The target was a thiol-disulfide isomerase of the thioredoxin family from Actinomycetes, possibly one domain of a larger protein. Its site spanned loops and adjoining helices, where a phenylalanine lay among polar and charged side chains.

Target sequence: MSDTLVLTAADLGGPLGERATLVQFSTAFCQPCRAARRVLGEVGAMLDGVEYVEIDAESHLDLVRRLDVLRTPTVLVLDAEGRVATRADGPPTKPAVIAALGTVL

The starting design, a 69-residue minibinder with three helices: MSAEEFKEERRKIMEKVEKGNVSKEEKDELFNELQRMALKLLDEGKITKEFIEEQKKVVDAFREKYPNQ

Backbone model:
């Protein structure tokens, strides 16, 4: 069964974080994506081995289809192997992102 | 759903925001619906990424004129 989604460095356009990767899917008209970018960037910068990657959904339609991204922001927390551990459809709070990271670190 | 239909929906949203009585939350939801339409039309091949970028310029200019509407 394909219940666990795995994203690769090729999917992200860059390396996975050594411990975790924070991924945001963003789009041209997404005002809340700006706040999500700030939160995710801040959290990623606080922790060693955590990468933040922002994916432009309009430029990655194959990935959007594969992950069924229906709105932005969509935020994923990946473990060290690129497995999707958590997903949020909508802008996350900083505490929620930190809690999600706690599940994979 | 076409490029012209997308532009018409954008104009309707902008008119609603410009006339007032739209909360920040309502404004964000209206543009989120427009974004969902853009992704659908793009995936269906009915608009291009270049078209979306042009529409973004119109929306950005609007937001600078009406930053707290």
């Amino acid at each position: 069964m394909s219940d666990t989604l795995v994203l690769t460095a090729a999917d992200l356009g860059g390396p996975l974080g050594e411990r975790a990767t924070l991924v945001q899917f963003s789009t041209a008209f997404c005002q809340p994506c700006r706040a999500a970018r700030r939160v995710l960037g801040e959290v990623g910068a606080m922790l060693d081995g955590v990468e933040y990657v922002e994916i432009d959904a309009e430029s990655h339609l194959d990935l959007v289809r594969r992950l069924d991204v229906l709105r932005t922001p969509t935020v994923l927390v990946l473990d060290a192997e690129g497995r999707v551990a958590t997903r949020a459809d909508g802008p996350p709070t900083k505490p929620a992102v930190i809690a999600a990271l706690g599940t994979v670190l | 759903m076409s490029a012209e239909e997308f532009k018409e929906e954008r104009r309707k949203i902008m008119e609603k925001v410009e006339k007032g009585n739209v909360s920040k939350e309502e404004k964000d939801e209206l543009f989120n619906e427009l974004q969902r339409m853009a992704l659908k039309l793009l995936d269906e091949g009915k608009i291009t990424k270049e078209f979306i970028e042009e529409q973004k310029k119109v929306v950005d200019a609007f937001r600078e004129k009406y930053p707290n509407q």

All structures and binding effects described here were computed, and none was measured. At each step, a script made substitutions in the reference, meaning the best design so far. Residues belong to the binder unless assigned to the target.

## Step 1: positions 32, 42 and 55

The substitutions were p.Asn32Arg/p.Leu42Lys/p.Gln55Arg. In helix 2, Asn32 had grazed target Arg71 and Thr72, and Leu42 had rested against target Glu58 and Leu61. Gln55, in helix 3, had contacted target Phe29. The variant was predicted to bind less tightly than the reference. No reliable pose emerged, perhaps because the new positive charges suited neither the nonpolar contacts nor the nearby target arginine.

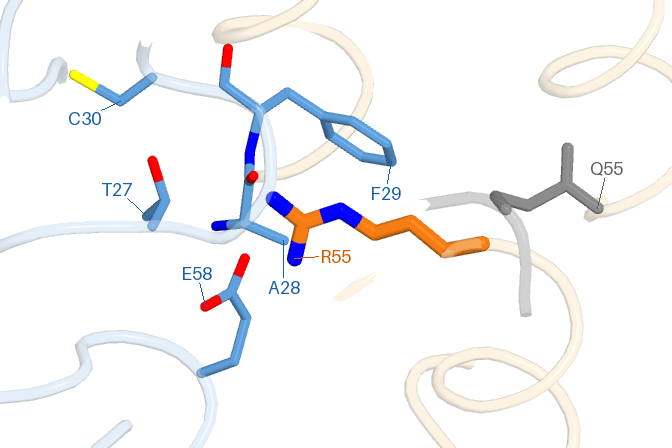
The p.Gln55Arg substitution is overlaid on the reference pose, with the old side chain gray, the new one orange, and target residues including Phe29 and Glu58 blue. These views use one predicted model apiece and draw its polar contacts as dashes; the text counts only contacts that most of the models share.

## Step 2: positions 52 and 55

Ile52 and Gln55 had both met target Phe29 from helix 3, with Ile52 also reaching target Glu58. When p.Ile52His/p.Gln55Leu was introduced, predicted binding declined. The binder's placement was uncertain, and a polar imidazole may have been a poor replacement for isoleucine's hydrocarbon surface.

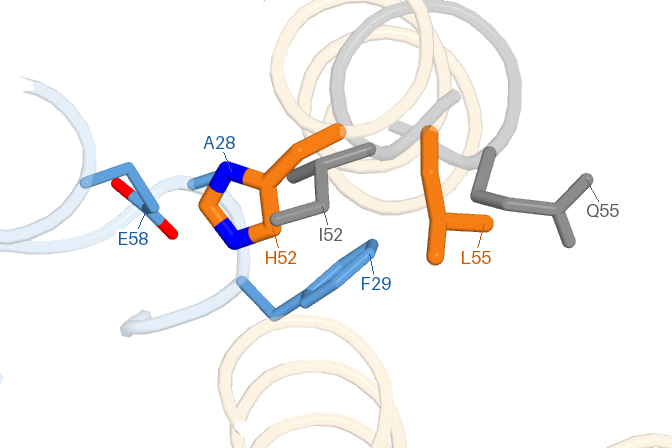
Overlay of p.Ile52His/p.Gln55Leu on the reference pose, with target Ala28, Phe29 and Glu58.

## Step 3: positions 6 and 43

The pair p.Phe6Tyr/p.Asp43Ala altered a helix 1 ring that had touched target Phe29 and a helix 2 carboxylate that had paired with target Arg65. The computed outcome was a decline in binding. No dependable structure resulted, but alanine could not have kept the salt bridge, and tyrosine's hydroxyl may have been costly to bury.

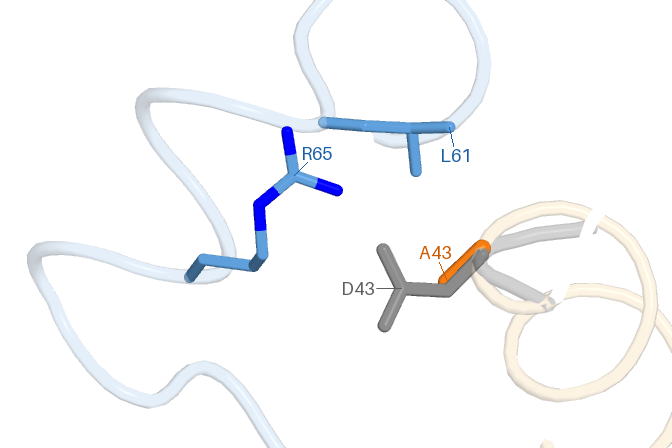
Overlay of p.Asp43Ala on the reference pose, with target Leu61 and Arg65.

## Step 4: positions 29 and 49

The binder was changed by p.Glu29Tyr/p.Lys49His. Glu29, in helix 2, had formed a salt bridge with target Arg71. Lys49, in helix 3, had formed another with target Asp56 and a hydrogen bond with target Ser59. Weaker predicted binding followed. The pose was unresolved, plausibly because two complementary charges had been removed together.

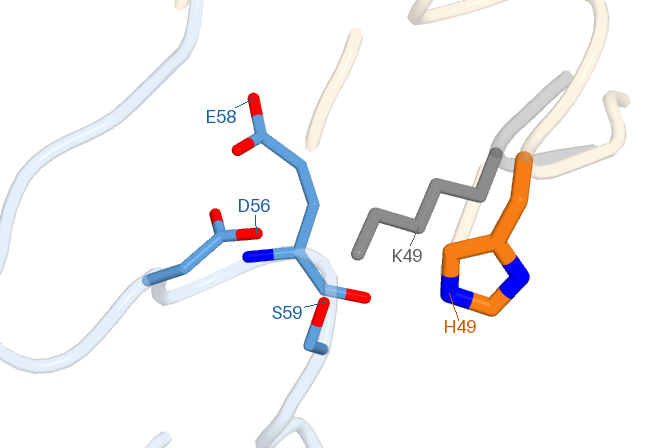
Overlay of p.Lys49His on the reference pose, with target Asp56, Glu58 and Ser59.

## Step 5: positions 6, 31 and 55

The set p.Phe6Leu/p.Phe31Tyr/p.Gln55Met changed one residue in each helix. All three had touched target Phe29, though Phe31 only marginally. The modelled complex was weaker than that of the reference. Its geometry remained uncertain, and the combined changes may have distorted the pocket around the target's ring.

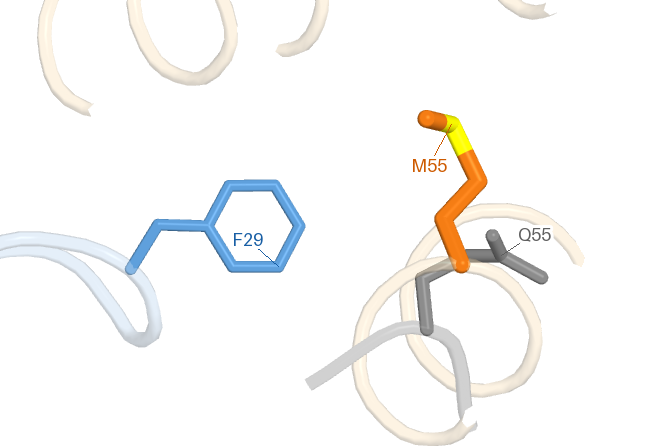
The p.Gln55Met substitution beside target Phe29.

## Step 6: positions 39 and 42

In helix 2, Leu39 had lain against target Thr27, and Leu42 against target Glu58 and Leu61. With p.Leu39Asn/p.Leu42Met, computed binding fell. The new contacts could not be assigned, but exchanging two leucines for an amide and a more flexible chain probably weakened a hydrophobic patch.

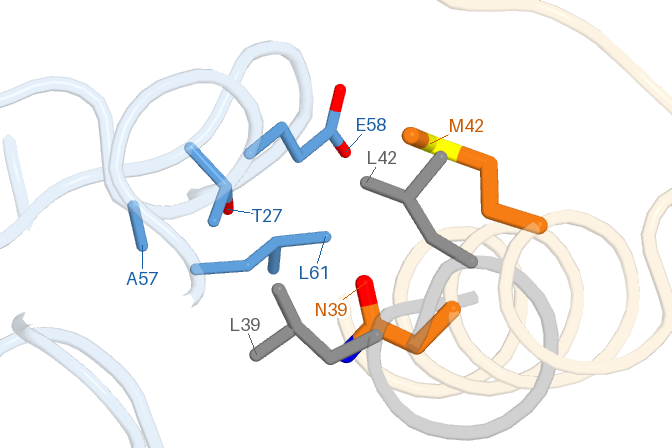
The p.Leu39Asn/p.Leu42Met pair with target Thr27, Ala57, Glu58 and Leu61.

## Step 7: positions 35 and 36

Helix 2 next received p.Gln35Met/p.Arg36Gln. Gln35 had hydrogen-bonded to the target at Thr27, Glu58 and the Phe29 backbone, while Arg36 had stood near the like charge of target Arg71. The result was a predicted loss of affinity. No clear pose was found, and methionine's inability to replace the amide's hydrogen bonds may have outweighed any relief from repulsion.

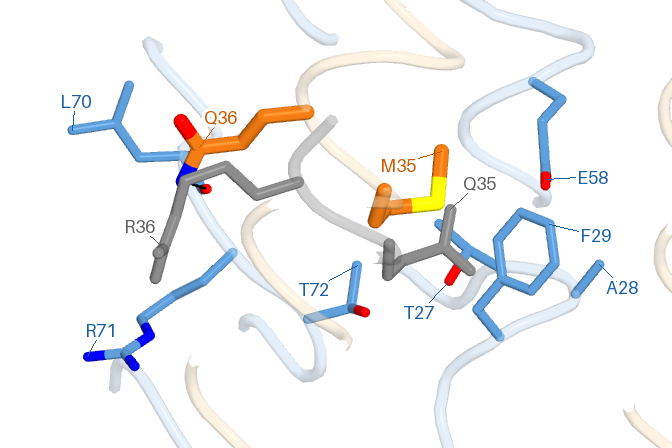
The p.Gln35Met/p.Arg36Gln pair with target Thr27, Phe29, Glu58 and Arg71.

## Step 8: positions 33 and 63

The binder was altered by p.Glu33Lys/p.Arg63Ile. Glu33, in helix 2, had made no lasting target contact, whereas Arg63, in helix 3, had hydrogen-bonded to target Gln31 and the target Phe29 backbone. Modelled binding was impaired. The complex was poorly defined, possibly through loss of those bonds, although the charge reversal could also have contributed.

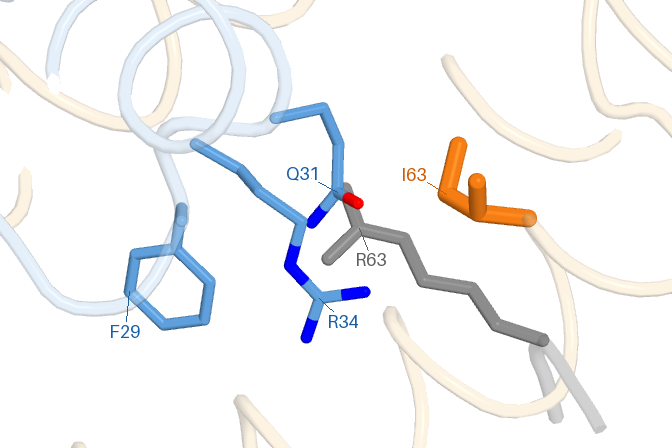
The p.Arg63Ile substitution with target Phe29, Gln31 and Arg34.

## Step 9: positions 35, 36 and 43

The starting design, still the reference, received p.Gln35Asn/p.Arg36Gln/p.Asp43Glu. Gln35 had bonded to target Thr27, Phe29 and Glu58, Arg36 had faced target Arg71, and Asp43 had paired with target Arg65. This variant was predicted to bind far more tightly and became the reference.

Asn35 lost the hydrogen bond to target Glu58 but kept those to target Thr27 and the Phe29 backbone. Gln36 lay against target Leu70 and bonded to its backbone. Glu43 preserved the salt bridge and reached target Leu61, while the unchanged Leu34 gained contact with target Phe29. The likely advantage was that repulsion gave way to a hydrogen bond while an amide remained at position 35. No substitution was tested alone, however, and p.Arg36Gln had not sufficed beside Met35.

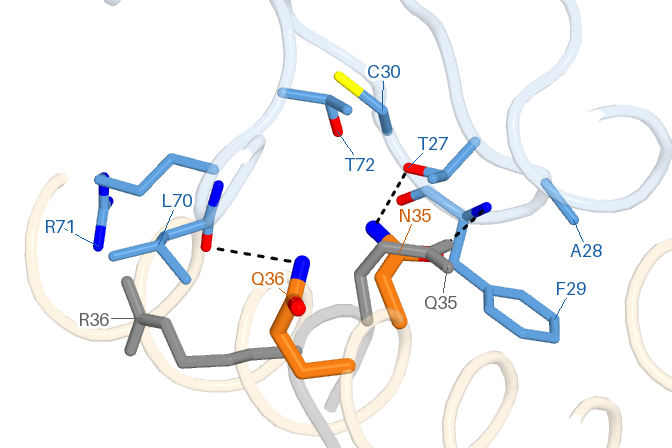
The p.Gln35Asn/p.Arg36Gln pair with target Thr27, Phe29, Leu70 and Arg71.

## Step 10: positions 32 and 59

In the new reference, Asn32 leaned on target Arg71, and Val59, in helix 3, on target Phe29. When p.Asn32Ala/p.Val59Leu was introduced, predicted binding declined sharply. The variant could not be placed reliably. Alanine may have been too short to maintain its contact, or leucine too bulky beside the ring.

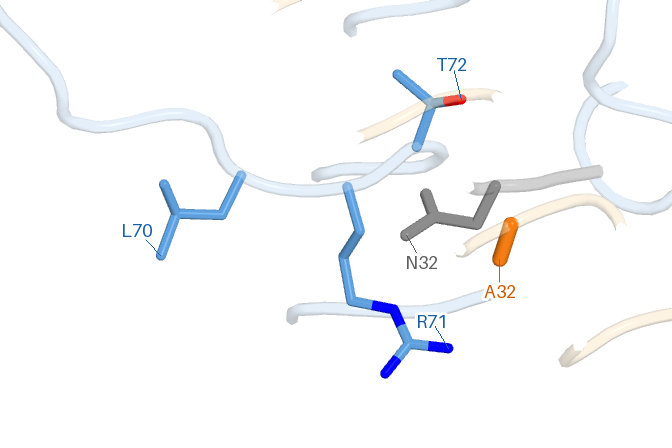
The p.Asn32Ala substitution with target Leu70, Arg71 and Thr72.

## Step 11: positions 6, 35 and 42

The next change was p.Phe6Val/p.Asn35Arg/p.Leu42Val. Phe6 had touched target Phe29, Asn35 had bonded to the same loop, and Leu42 had covered target Glu58 and Leu61. The computed outcome was a large decline in binding. No credible pose remained, perhaps because the valines left gaps while arginine crowded a space suited to a small amide.

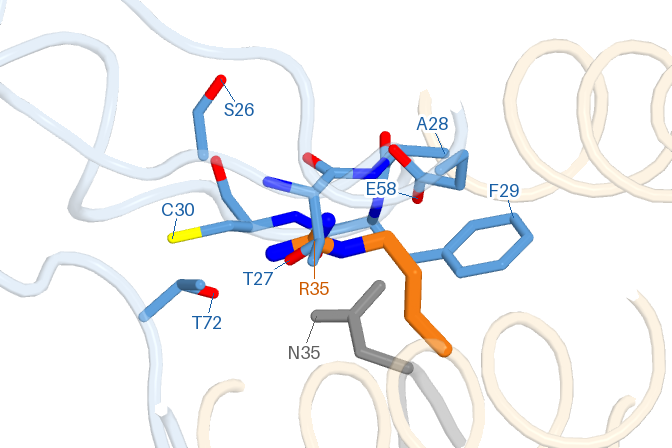
Overlay of p.Asn35Arg on the reference pose, with target Thr27, Phe29 and Glu58.

## Step 12: positions 38, 55 and 56

Three leucines entered through p.Ala38Leu/p.Gln55Leu/p.Lys56Leu. Ala38, in helix 2, had only brushed target Phe29, while Gln55 had pressed against it and Lys56 against target Ala28. Severe impairment of predicted binding followed. The arrangement was unresolved, and any benefit of added hydrophobicity may have been lost to crowding.

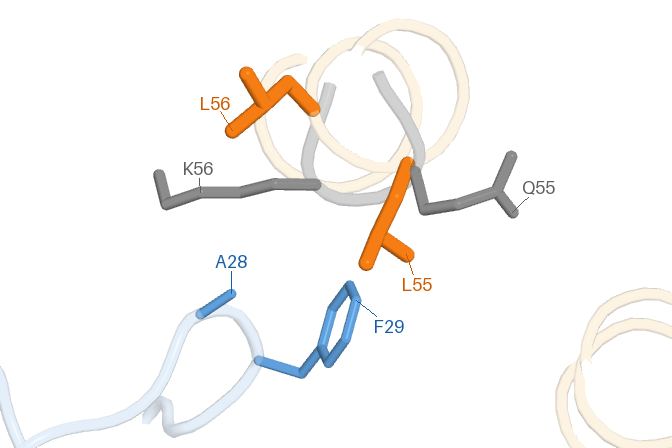
Overlay of p.Gln55Leu/p.Lys56Leu on the reference pose, with target Ala28 and Phe29.

## Step 13: positions 58 and 63

Helix 3 received p.Val58Ile/p.Arg63Phe. Val58 had lacked a persistent target contact, and Arg63 had hydrogen-bonded to target Phe29 and Gln31. The resulting complex was predicted to be tighter, and both substitutions passed into the reference.

Phe63 lay across target Phe29, Cys30 and Gln31, bonding to the last through its own backbone. Target Gln31 also gained hydrogen bonds from binder Lys27 and the Tyr66 backbone, and contact with binder Asn68. The broad ring probably fitted this surface well and helped nearby residues settle. Ile58 still had no steady target contact, though an effect within the binder could not be excluded.

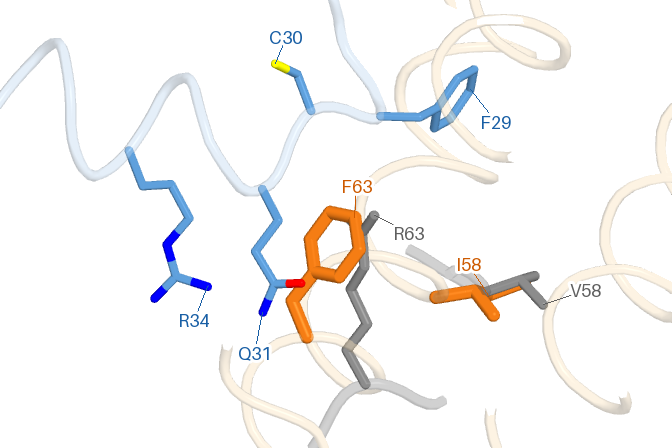
The p.Val58Ile/p.Arg63Phe pair with target Phe29, Cys30, Gln31 and Arg34.

## Step 14: positions 6, 39 and 52

Phe6 and Ile52 had flanked target Phe29, and Leu39 by now rested on target Ala57, Glu58 and Leu61. On introduction of p.Phe6Met/p.Leu39Gln/p.Ile52Phe, modelled binding dropped steeply. No trustworthy contacts emerged. Polarity at position 39 and altered shapes around the target's ring were both plausible causes.

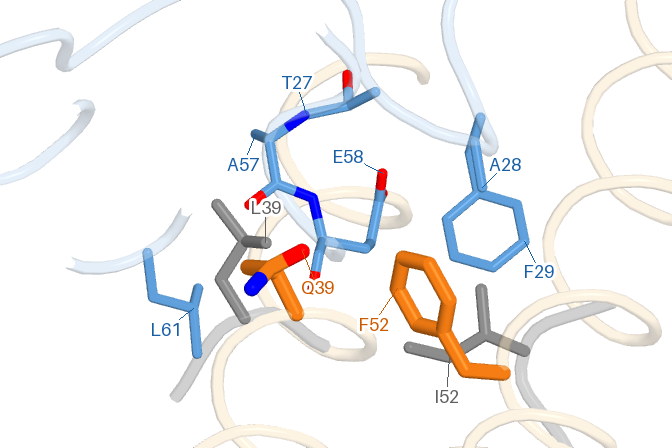
Overlay of p.Leu39Gln/p.Ile52Phe on the reference pose, with target Phe29, Ala57, Glu58 and Leu61.

## Step 15: positions 18, 32 and 63

The substitutions were p.Glu18Lys/p.Asn32Gln/p.Phe63Leu. Glu18, in helix 1, had no regular target partner, Asn32 had touched target Arg71, and Phe63 had spanned target Phe29 to Gln31. The predicted outcome was weaker binding.

Lys18 likewise found no partner, while Gln32 kept its contact and added a hydrogen bond to the target Thr72 backbone. Phe31 and Leu39 gained contacts with target Phe29 and Thr27, respectively. Leu63, however, reached only target Gln31, which lost its interactions with binder Lys27, Tyr66 and Asn68. These losses apparently outweighed the gains, supporting a role for the aromatic ring without isolating it.

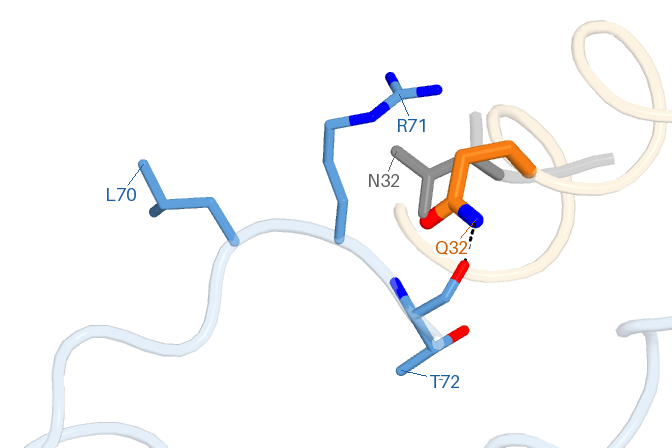
The p.Asn32Gln substitution with target Leu70, Arg71 and Thr72.

## Step 16: positions 52 and 64

Helix 3 was changed by p.Ile52Thr/p.Glu64Tyr. Ile52 had contacted target Phe29 and Glu58, and Glu64 had formed a salt bridge with target Arg34. A large loss of computed affinity followed. The pose was indeterminate, possibly because threonine offered less nonpolar surface and tyrosine no complementary charge.

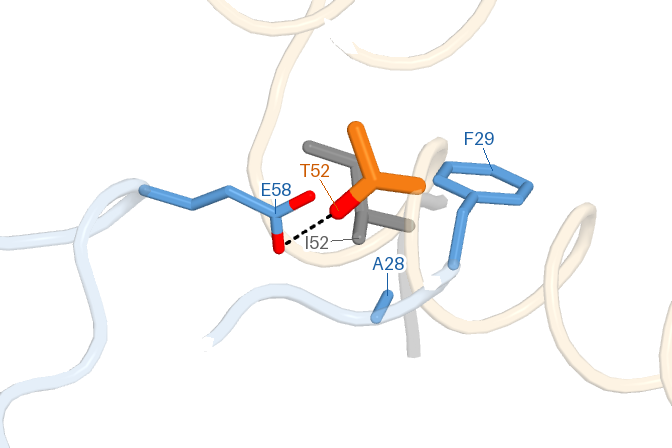
The p.Ile52Thr substitution with target Ala28, Phe29 and Glu58.

## Step 17: positions 27 and 35

The pair p.Lys27Tyr/p.Asn35Glu replaced two hydrogen-bonding residues in helix 2. Lys27 had engaged target Gln31, and Asn35 had engaged target Thr27 and the Phe29 backbone. The variant was predicted to bind far less tightly than the reference. It had no well-defined pose. Glutamate may have buried a charge while removing a hydrogen-bond donor, and tyrosine may not have reproduced the lysine's bond.

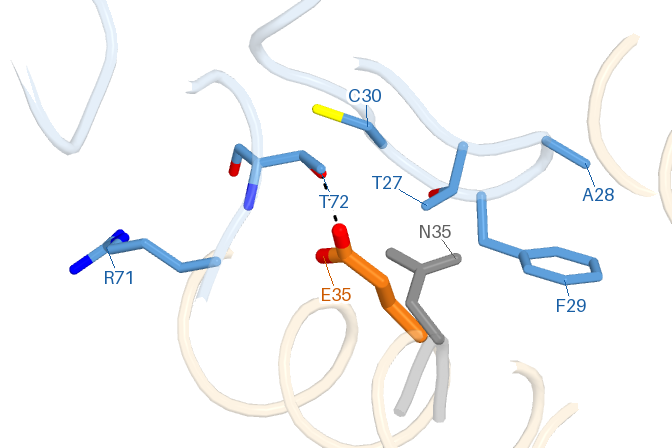
The p.Asn35Glu substitution with target Thr27, Phe29, Arg71 and Thr72.

## The resulting interface

The best design was the reference established in step 13. It carried p.Gln35Asn/p.Arg36Gln/p.Asp43Glu/p.Val58Ile/p.Arg63Phe and was predicted, with a confidently modelled interface, to bind far better than the starting design.

Final sequence: MSAEEFKEERRKIMEKVEKGNVSKEEKDELFNELNQMALKLLEEGKITKEFIEEQKKIVDAFFEKYPNQ

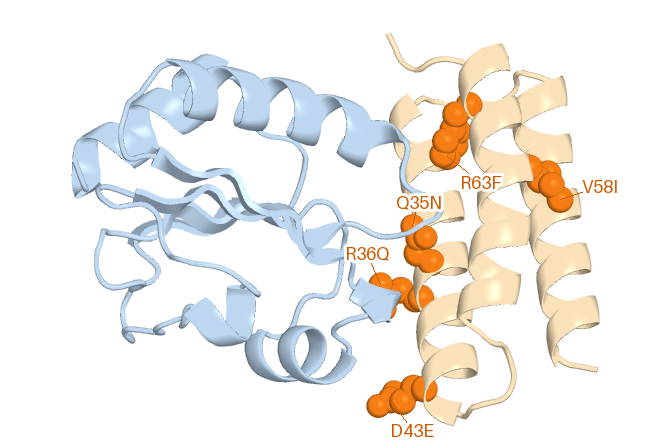
The whole final complex, with the target pale blue, the binder pale orange, and side chains that differ from the start as orange spheres.

Because substitutions always came in groups, preferences at single positions remained inferences. The predictions favored a closely fitted enclosure for target Phe29, built from nonpolar Phe6, Leu34, Ile52 and Val59 together with Gln55. An aromatic residue at position 63 extended this surface to target Gln31, and leucines at 39 and 42 covered the patch around target Leu61.

Among polar residues, the predictions favored a small amide at 35 for the target's Thr27 loop and a neutral hydrogen-bonding side chain at 36. Glutamates at 29 and 64 complemented target Arg71 and Arg34, and lysines at 27 and 49 bonded to target Gln31 and Ser59. Glu43 touched target Leu61, although its salt bridge was absent from the final model. The combinations predicted to be best avoided were those that placed positive charge near target Arg71, removed the amide at 35 or an established salt bridge, made positions 39, 42 or 52 polar, or reshaped the pocket for target Phe29 at positions 6, 55 or 59.